# An antibody Fv against Cas2: substitutions at the interface

The target is Cas2 from Ectothiorhodospiraceae, a CRISPR-associated endoribonuclease, and the binder is an antibody Fv. All structures and binding effects described here come from computation, and none has been measured.

Target sequence: MQTFIIGYDISGNRARRRAMKALEAYGTRVQRSVFEIHVRGEAQLRDLLARLREELAEEEGADLRAWRLTEEGRRQSATLSGEPLSPLPAVIIL

Starting Fv: VH: EVQLQQSGAELVRPGSSVKISCKGSGYNFTSLNMNWVKQRPGQGLEWIGQIMILFDIVNYNGKFKGKATLTADKSSSTAYMQLSSLTSEDSAVYFCASSRDFLSEALDFWGQGTSVTVSS VL: DIVLTQSPASLTVSLGQRATISCRASESVQSRTRIYMHWYQQKPGQPPKLLIYRASRLESGIPARFSGSGSRTDFTLTINPVEADDVATYYCQQTRQLPYTFGGGTKLEIK

The two are predicted to dock like this:
């Protein structure tokens, strides 16, 4: 399992929404233009990158940055409120 | 100014290995993919593969799997290509190249080329 | 793999004339409106030099007598007028799909 923080600057509303939808397959938006994503391995990361390349195909000057977050780095990370940097697992038992 | 500086010419024997370096300067080395291209004397261009340095992903042309190994050292801003089990078919000029635009991946920047000659 | 077929393999033109080089892809190199076809010039003893990216966009510092056109599978590089400095081999390249591939090249010569 690999964790990345993805930040983006995308001007076109349609391209931005499509990029966000691609990122939502692997993680959660944690700030306005920031996702935390988790990929099981190289194959998922390749698929995500290929999809992002396609969804940004019409955008001039789109910027997307990625930071790889190690398990130790993630454990040592914090929010201003004291909540975990990433949300709890998405599975909720009702 | 972006510059890609490759290591010097290599004269090697069949069956051996060689490692070619490509040092990038004038940009954020980790942010751009590094591509490698082969050109035999008097022949066309072949894409060997790329290393996506930020993601630690290597994409190989299947023709070069097992022949080429792509690595990078972020601390020295240097990409490497190792060629193994050398034969006369590996005698060529090898280029490193990068694109400023990961969306198009058109190769804007090229190293000067490294000549590899495999002879007995 | 996407095969790029260039024609002609070699071309001889007079100074001041038009040169036209074709590149045909075995499958589309276009996604939505973005075209992943690029053109390079290579002179002997030098690395390739990017001329045209995304089929029709002129790279910075390249003379306007170079132009590119086409879509999907059929692409053209045009040099008009041809000058002595244009003696080189020209390659098309696709970056739509891994592995990236080059055309076989077109050698331009002046009469």
């Amino acid at each position: 399992m690999q964790t990345f923080i993805i930040g983006y600057d995308i001007s076109g509303n349609r391209a931005r929404r499509r990029a966000m939808k691609a990122l939502e397959a692997y993680g959660t938006r944690v700030q306005r233009s920031v996702f935390e994503i988790h990929v099981r391995g190289e194959a998922q990361l390749r698929d995500l990158l290929a999809r992002l390349r396609e969804e940004l195909a019409e955008e001039e000057g789109a910027d997307l940055r990625a930071w790889r977050l190690t398990e130790e780095g993630r454990r040592q990370s914090a929010t201003l409120s004291g909540e975990p940097l990433s949300p709890l697992p998405a599975v909720i038992i009702l | 100014e972006v510059q890609l500086q490759q290591s010097g010419a290599e004269l090697v024997r069949p069956g051996s290995s060689v490692k070619i370096s490509c040092k990038g300067s004038g940009y954020n080395f980790t942010s751009l993919n590094m591509n490698w291209v082969k050109q035999r004397p008097g022949q066309g261009l072949e894409w060997i593969g790329q290393i996506m340095i930020l993601f630690d992903i290597v994409n190989y042309n299947g023709k070069f799997k097992g022949k080429a190994t792509l690595t990078a050292d972020k601390s020295s801003s240097t990409a490497y290509m190792q060629l193994s089990s050398l034969t006369s078919e590996d005698s060529a000029v090898y280029f490193c190249a990068s694109s400023r635009d990961f969306l198009s991946e058109a190769l804007d920047f090229w190293g000067q080329g490294t000549s590899v000659t495999v002879s007995s | 793999d996407i095969v790029l077929t260039q024609s002609p393999a070699s071309l001889t033109v007079s100074l001041g004339q038009r040169a036209t080089i074709s590149c045909r892809a075995s499958e589309s190199v276009q996604s939505r409106t973005r075209i992943y076809m690029h053109w390079y010039q290579q002179k002997p003893g030098q690395p390739p030099k990017l001329l045209i990216y995304r089929a029709s966009r002129l790279e910075s510092g390249i003379p306007a007598r170079f132009s590119g056109s086409g879509s999907r599978t059929d692409f053209t590089l045009t040099i008009n007028p041809v000058e002595a400095d244009d003696v080189a081999t020209y390659y098309c390249q696709q970056t739509r799909q891994l592995p990236y591939t080059f055309g076989g090249g077109t050698k331009l010569e002046i009469k």

Residues are numbered sequentially along each chain, without an antibody numbering scheme. Binder residues are marked heavy or light.

The site spans a helix, running through target Glu42 to Leu56, the loop that follows it, and neighboring strands. Target Phe4, Leu45, Leu49 and Ala66 form a nonpolar patch, which the starting Fv covers with CDR-H2. Farther along the helix the surface is charged: CDR-H3 meets target Arg53, and CDR-L1 faces target Glu54, Glu55 and Glu58. Each step is compared with the current lead, initially the starting Fv.

## Step 1: heavy Leu54Asp

Heavy Leu54Asp is computed to be roughly neutral. The aspartate rests on target Ala66, as the leucine does. Burying a carboxylate is usually costly, so this tolerance suggests that the position is partly exposed in the starting pose. The starting Fv remains the current lead.

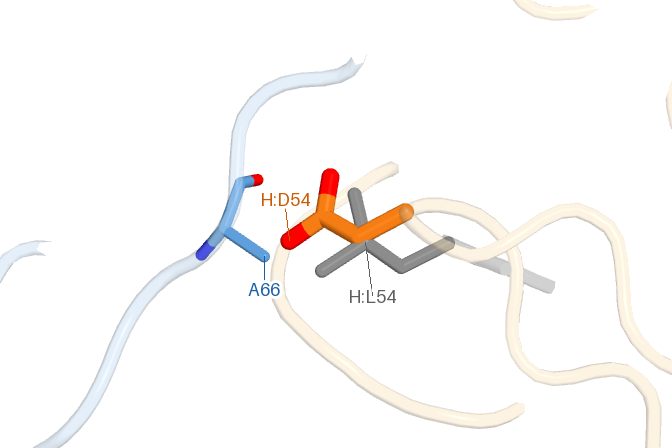
Heavy Leu54Asp beside target Ala66, with the old side chain in gray, the new one in orange and target residues in blue. In every panel, a dashed line is a polar contact in that particular model; the text goes by what most predictions agree on, which may be fewer bonds.

## Step 2: light Tyr36Gly

Light Tyr36Gly is computed to be strongly favorable and becomes the current lead. The tyrosine packs against target Arg53, whereas glycine makes no persistent contact. The pose shifts: heavy Leu54 moves from target Ala66 to Phe4, and backbone hydrogen bonds form from heavy Phe55 to target Gln2 and from heavy Phe102 to target Arg53. Removing the ring may let the Fv settle into a better orientation.

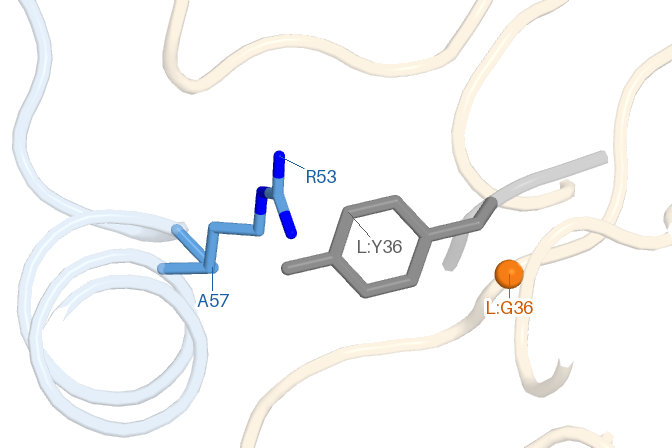
Light Tyr36Gly, shown with target Arg53 and Ala57.

## Step 3: heavy Leu54Phe/Ile57Leu

The heavy Leu54Phe/Ile57Leu pair is computed to be favorable, and both substitutions are carried forward. Heavy Phe54 keeps the leucine's packing on target Phe4 and its backbone hydrogen bond to Arg68, while also lying against Ala66, Trp67 and Arg68. Heavy Leu57 retains target Glu42 and Leu45 and adds Arg46. A broad ring plausibly suits the strand surface, and leucine the aliphatic stems of the charged helix residues, but their contributions cannot be separated.

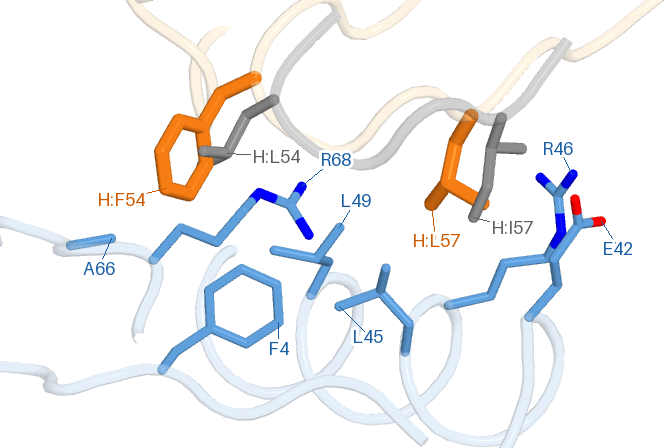
Heavy Leu54Phe/Ile57Leu among target Phe4, Glu42, Leu45, Arg46, Leu49, Ala66 and Arg68.

## Step 4: heavy Arg100Lys/light Ser31Leu

Combining heavy Arg100Lys with light Ser31Leu is computed to be unfavorable. Neither residue at heavy 100 holds a contact with the target. Light Ser31 hydrogen-bonds to target Glu54, which leucine can only lean against, and the backbone bond from light Arg32 to that glutamate also disappears. Lost polar pairing is a likely cause, although this step alone cannot establish it.

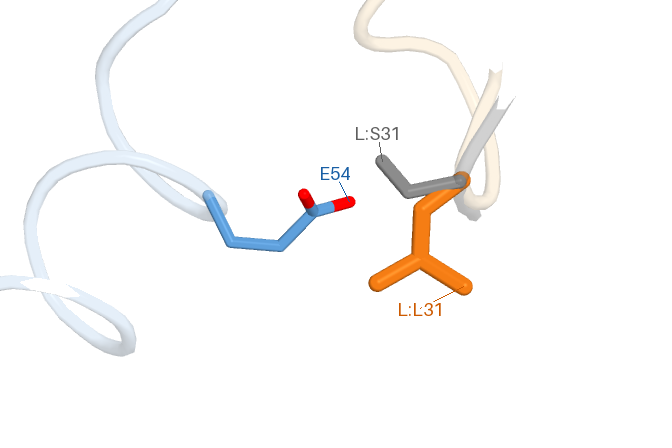
Light Ser31Leu next to target Glu54.

## Step 5: heavy Leu57Phe/light Ser31Lys

Heavy Leu57Phe/light Ser31Lys gives an unfavorable computed result. The ring at heavy 57 extends to target Leu49, but heavy Met52 loses its own contact there. Light Lys31 packs against target Glu54 without forming a salt bridge, and the serine's hydrogen bond is gone. Either change could be responsible, and opposite charges placed side by side do not necessarily pair.

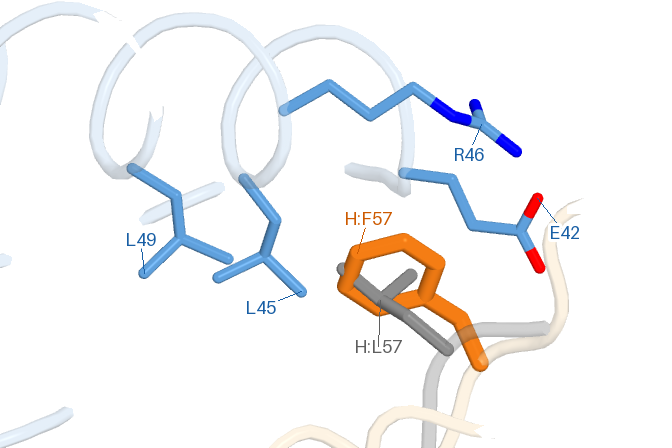
Heavy Leu57Phe with target Glu42, Leu45, Arg46 and Leu49.

## Step 6: light Ser31Leu

On its own, light Ser31Leu is computed to be unfavorable. The leucine only grazes target Glu54. The serine's hydrogen bond is lost, along with the backbone bonds from light Arg32 and Thr33 to the same glutamate, and a new salt bridge from light Arg32 does not make up the difference. The small hydroxyl side chain appears to help seat the whole loop around Glu54.

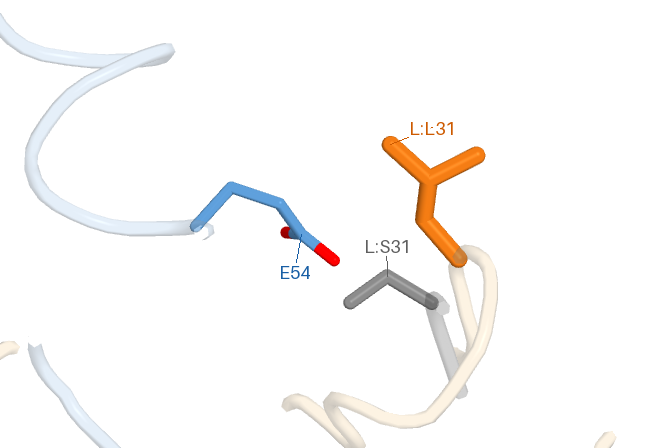
The single substitution light Ser31Leu beside target Glu54.

## Step 7: heavy Phe55Tyr/light Arg54Tyr

Heavy Phe55Tyr/light Arg54Tyr is computed to be strongly unfavorable. In the current lead, heavy Phe55 sits among target Phe4, Leu45 and Leu49, while light Arg54 forms a salt bridge with target Glu58 and a hydrogen bond to the Ala57 backbone. The variant has no reliably predicted pose, so its contacts cannot be read. A hydroxyl in the nonpolar patch and the loss of a charge pair are both plausible costs.

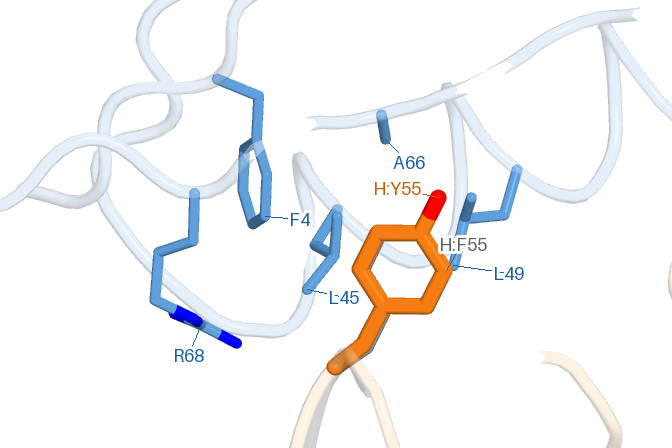
Heavy Phe55Tyr, shown with target Phe4, Leu45, Leu49, Ala66 and Arg68.

## Step 8: heavy Glu105Gly/light Gly36Tyr

For heavy Glu105Gly/light Gly36Tyr, the computed effect is strongly unfavorable. Heavy Glu105 packs against target Arg53 and forms a salt bridge with it, while glycine scarcely reaches it. The restored light Tyr36 lies on that arginine again, and CDR-H3 gives up packing on target Leu52 and Leu64. The arginine may be better served by a carboxylate than by a ring, but the penalty belongs to the pair.

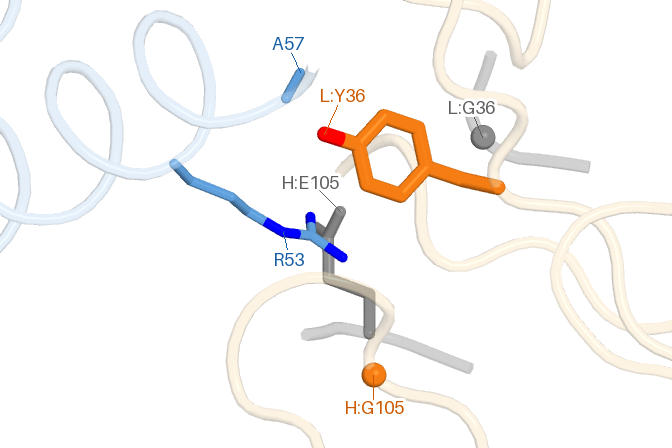
Heavy Glu105Gly/light Gly36Tyr near target Arg53 and Ala57.

## Step 9: heavy Leu57Gly

Heavy Leu57Gly is computed to be unfavorable. Leucine covers target Glu42, Leu45 and Arg46, whereas glycine keeps only a faint touch on Glu42 and Leu45. Heavy Val58 also loses its backbone hydrogen bond to target Arg46, and heavy Met52 leaves target Leu49. The side chain probably both covers the helix and steadies its neighbors in CDR-H2.

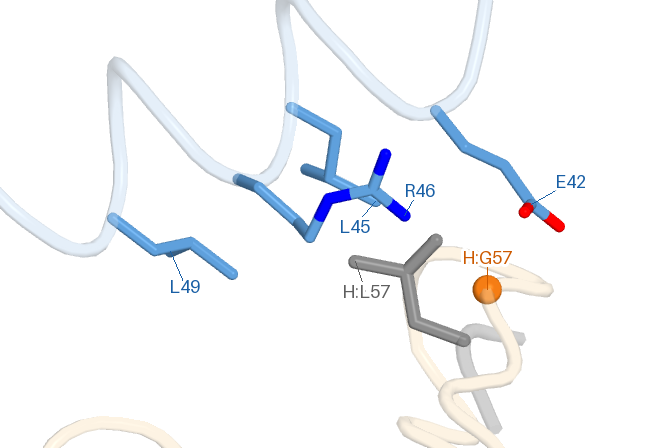
Heavy Leu57Gly opposite target Glu42, Leu45, Arg46 and Leu49.

## Step 10: heavy Thr30Leu/Ala106Ile

Together, heavy Thr30Leu and Ala106Ile are computed to be favorable, and the variant becomes the current lead. Neither position contacts the target consistently, before or after, and the backbone hydrogen bond from heavy Phe102 to target Arg53 is lost. The contacts do not explain the gain. Larger nonpolar side chains might support CDR-H1 or CDR-H3 from within the Fv.

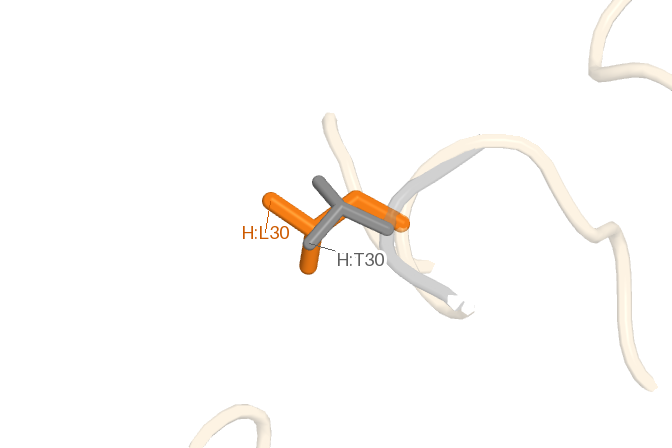
Heavy Thr30Leu, with no target residue near enough to be drawn.

## Step 11: heavy Arg100Lys/light Ser31Leu

In this new background, heavy Arg100Lys/light Ser31Leu is again computed to be unfavorable. Heavy 100 stays out of contact. Light Leu31 replaces a hydrogen bond to target Glu54 with packing, and light Arg32 and Thr33 lose their backbone bonds to it, repeating the pattern of step 6.

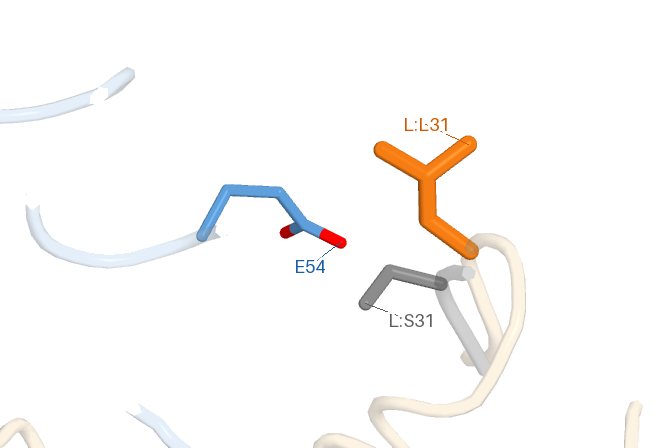
Light Ser31Leu facing target Glu54.

## Step 12: heavy Arg100Lys/Asp108Glu

Heavy Arg100Lys/Asp108Glu makes little computed difference, and the current lead is kept. Both substitutions preserve charge at CDR-H3 positions that have no lasting contact with the target. The tolerance of heavy Lys100 here supports light Ser31Leu as the source of the penalty in steps 4 and 11.

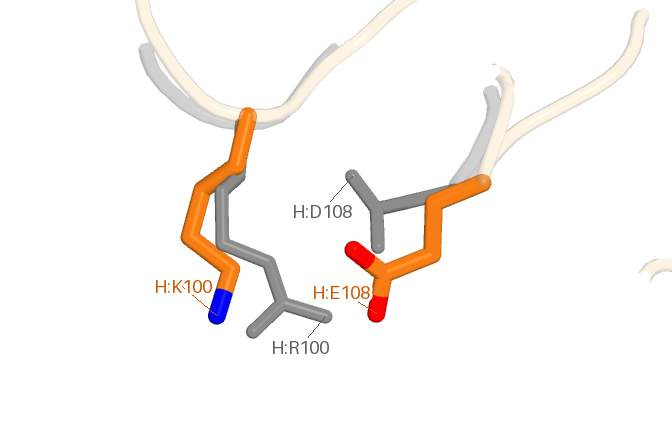
Heavy Arg100Lys/Asp108Glu, with no target residue within drawing range.

## Step 13: light Gly36Tyr

The reversion light Gly36Tyr is computed to be about neutral, so glycine stays. Where glycine makes no contact, the tyrosine now hydrogen-bonds to target Glu54 instead of packing on Arg53. Light Arg32 and Thr33 lose some contacts with Glu54, while heavy Ser104 and Ile106 reach target Glu58. The large benefit of step 2 thus seems to depend on background: this Fv can accommodate the ring in another way.

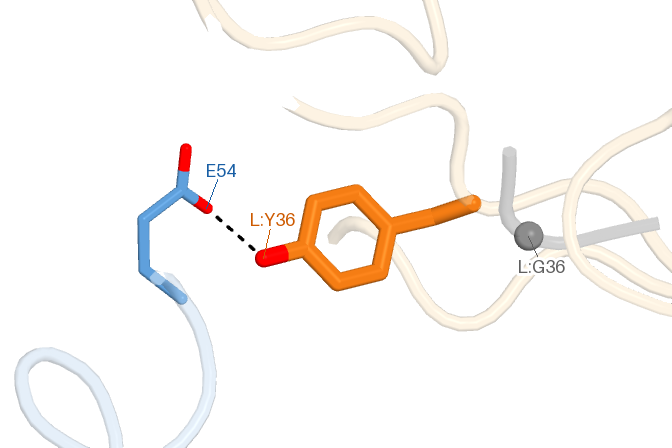
Light Gly36Tyr beside target Glu54.

## Step 14: light Ser31Leu/Gly36Tyr

Light Ser31Leu/Gly36Tyr is computed to be unfavorable. Light Leu31 packs on target Glu54 without the serine's hydrogen bond, and light Tyr36, in place of the noncontacting glycine, merely brushes that glutamate. Since the tyrosine alone is neutral in this background, the leucine is the likely liability.

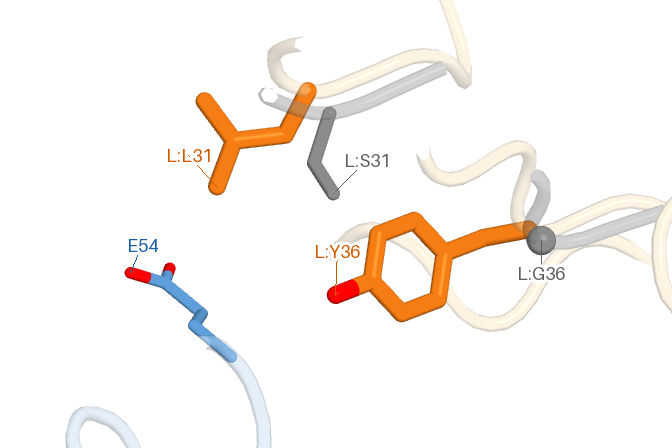
Light Ser31Leu/Gly36Tyr around target Glu54.

## Step 15: heavy Asp108Glu/light Thr95Ser

With heavy Asp108Glu/light Thr95Ser, computed binding is essentially unchanged, and neither substitution is retained. Both are conservative changes at positions that do not engage the target in the current lead. Light Arg34 and Arg54 stop packing on target Glu58, with no evident net cost.

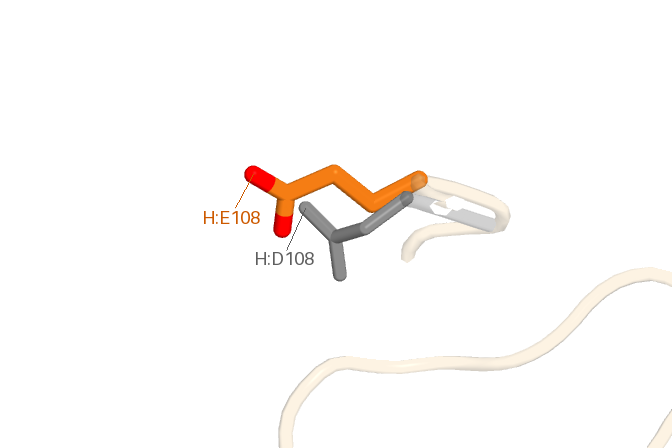
Heavy Asp108Glu, too far from the target for any of its residues to be drawn.

## Step 16: heavy Phe55Ser

The computed effect of heavy Phe55Ser is strongly unfavorable. Phenylalanine fills the space among target Phe4, Leu45 and Leu49, while serine only skims Gln2, Leu45 and Arg68. The adjacent heavy Phe54 also loses its packing on target Ala66, Trp67 and Arg68. The ring at heavy 55 therefore appears to anchor the tip of CDR-H2.

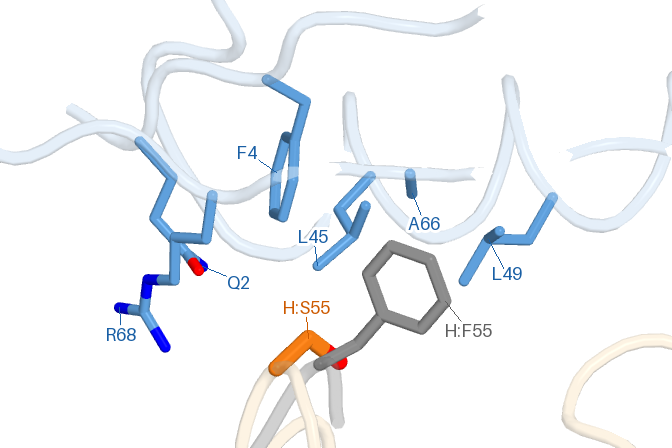
Heavy Phe55Ser among target Gln2, Phe4, Leu45, Leu49, Ala66 and Arg68.

## The resulting design

The best design is the lead from step 10, carrying heavy Thr30Leu/Leu54Phe/Ile57Leu/Ala106Ile and light Tyr36Gly. It is computed to be much more favorable than the starting Fv, and its interface is predicted with confidence.

Final Fv: VH: EVQLQQSGAELVRPGSSVKISCKGSGYNFLSLNMNWVKQRPGQGLEWIGQIMIFFDLVNYNGKFKGKATLTADKSSSTAYMQLSSLTSEDSAVYFCASSRDFLSEILDFWGQGTSVTVSS VL: DIVLTQSPASLTVSLGQRATISCRASESVQSRTRIGMHWYQQKPGQPPKLLIYRASRLESGIPARFSGSGSRTDFTLTINPVEADDVATYYCQQTRQLPYTFGGGTKLEIK

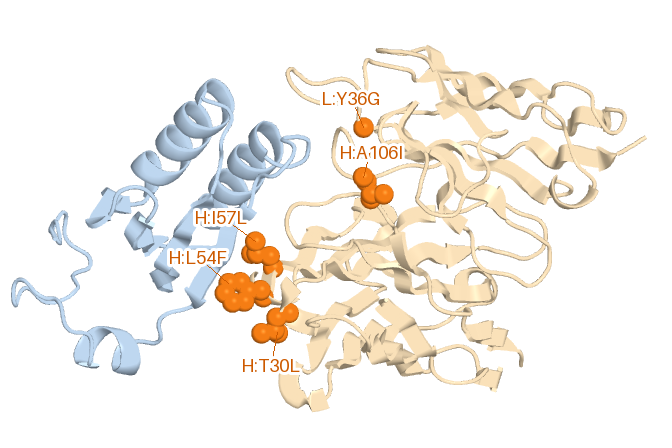
The whole final complex, with the target in pale blue, the binder in pale orange and the side chains that differ from the start as orange spheres.

## What this target wants from a binder

The predictions favor a nonpolar CDR-H2 over the patch between helix and strands. Heavy Phe55 is the clearest anchor, against target Phe4, Leu45 and Leu49. The favored neighbors are phenylalanine at heavy 54, spread over the strands, and leucine at heavy 57, along the helix. Heavy Asp56 pairs with target Arg68 at the rim, and heavy Asn59 hydrogen-bonds to target Arg46.

At the charged end, the preferred models place heavy Leu103 on target Leu52, Arg53 and Leu56, with heavy Glu105 countering Arg53. They keep a small hydrogen-bonding serine at light 31 for target Glu54, and light-chain arginines near target Glu54, Glu55 and Glu58. Glycine at light 36 helps greatly in the starting Fv, although tyrosine does about as well in the final background. Heavy Leu30 and Ile106 are favored as a pair despite lying outside the contact surface.

The predictions argue against serine at heavy 55, glycine at heavy 57 and leucine at light 31. Tyrosine at heavy 55 or light 54, phenylalanine at heavy 57, lysine at light 31 and glycine at heavy 105 also deserve caution, though each appears only within an unfavorable pair.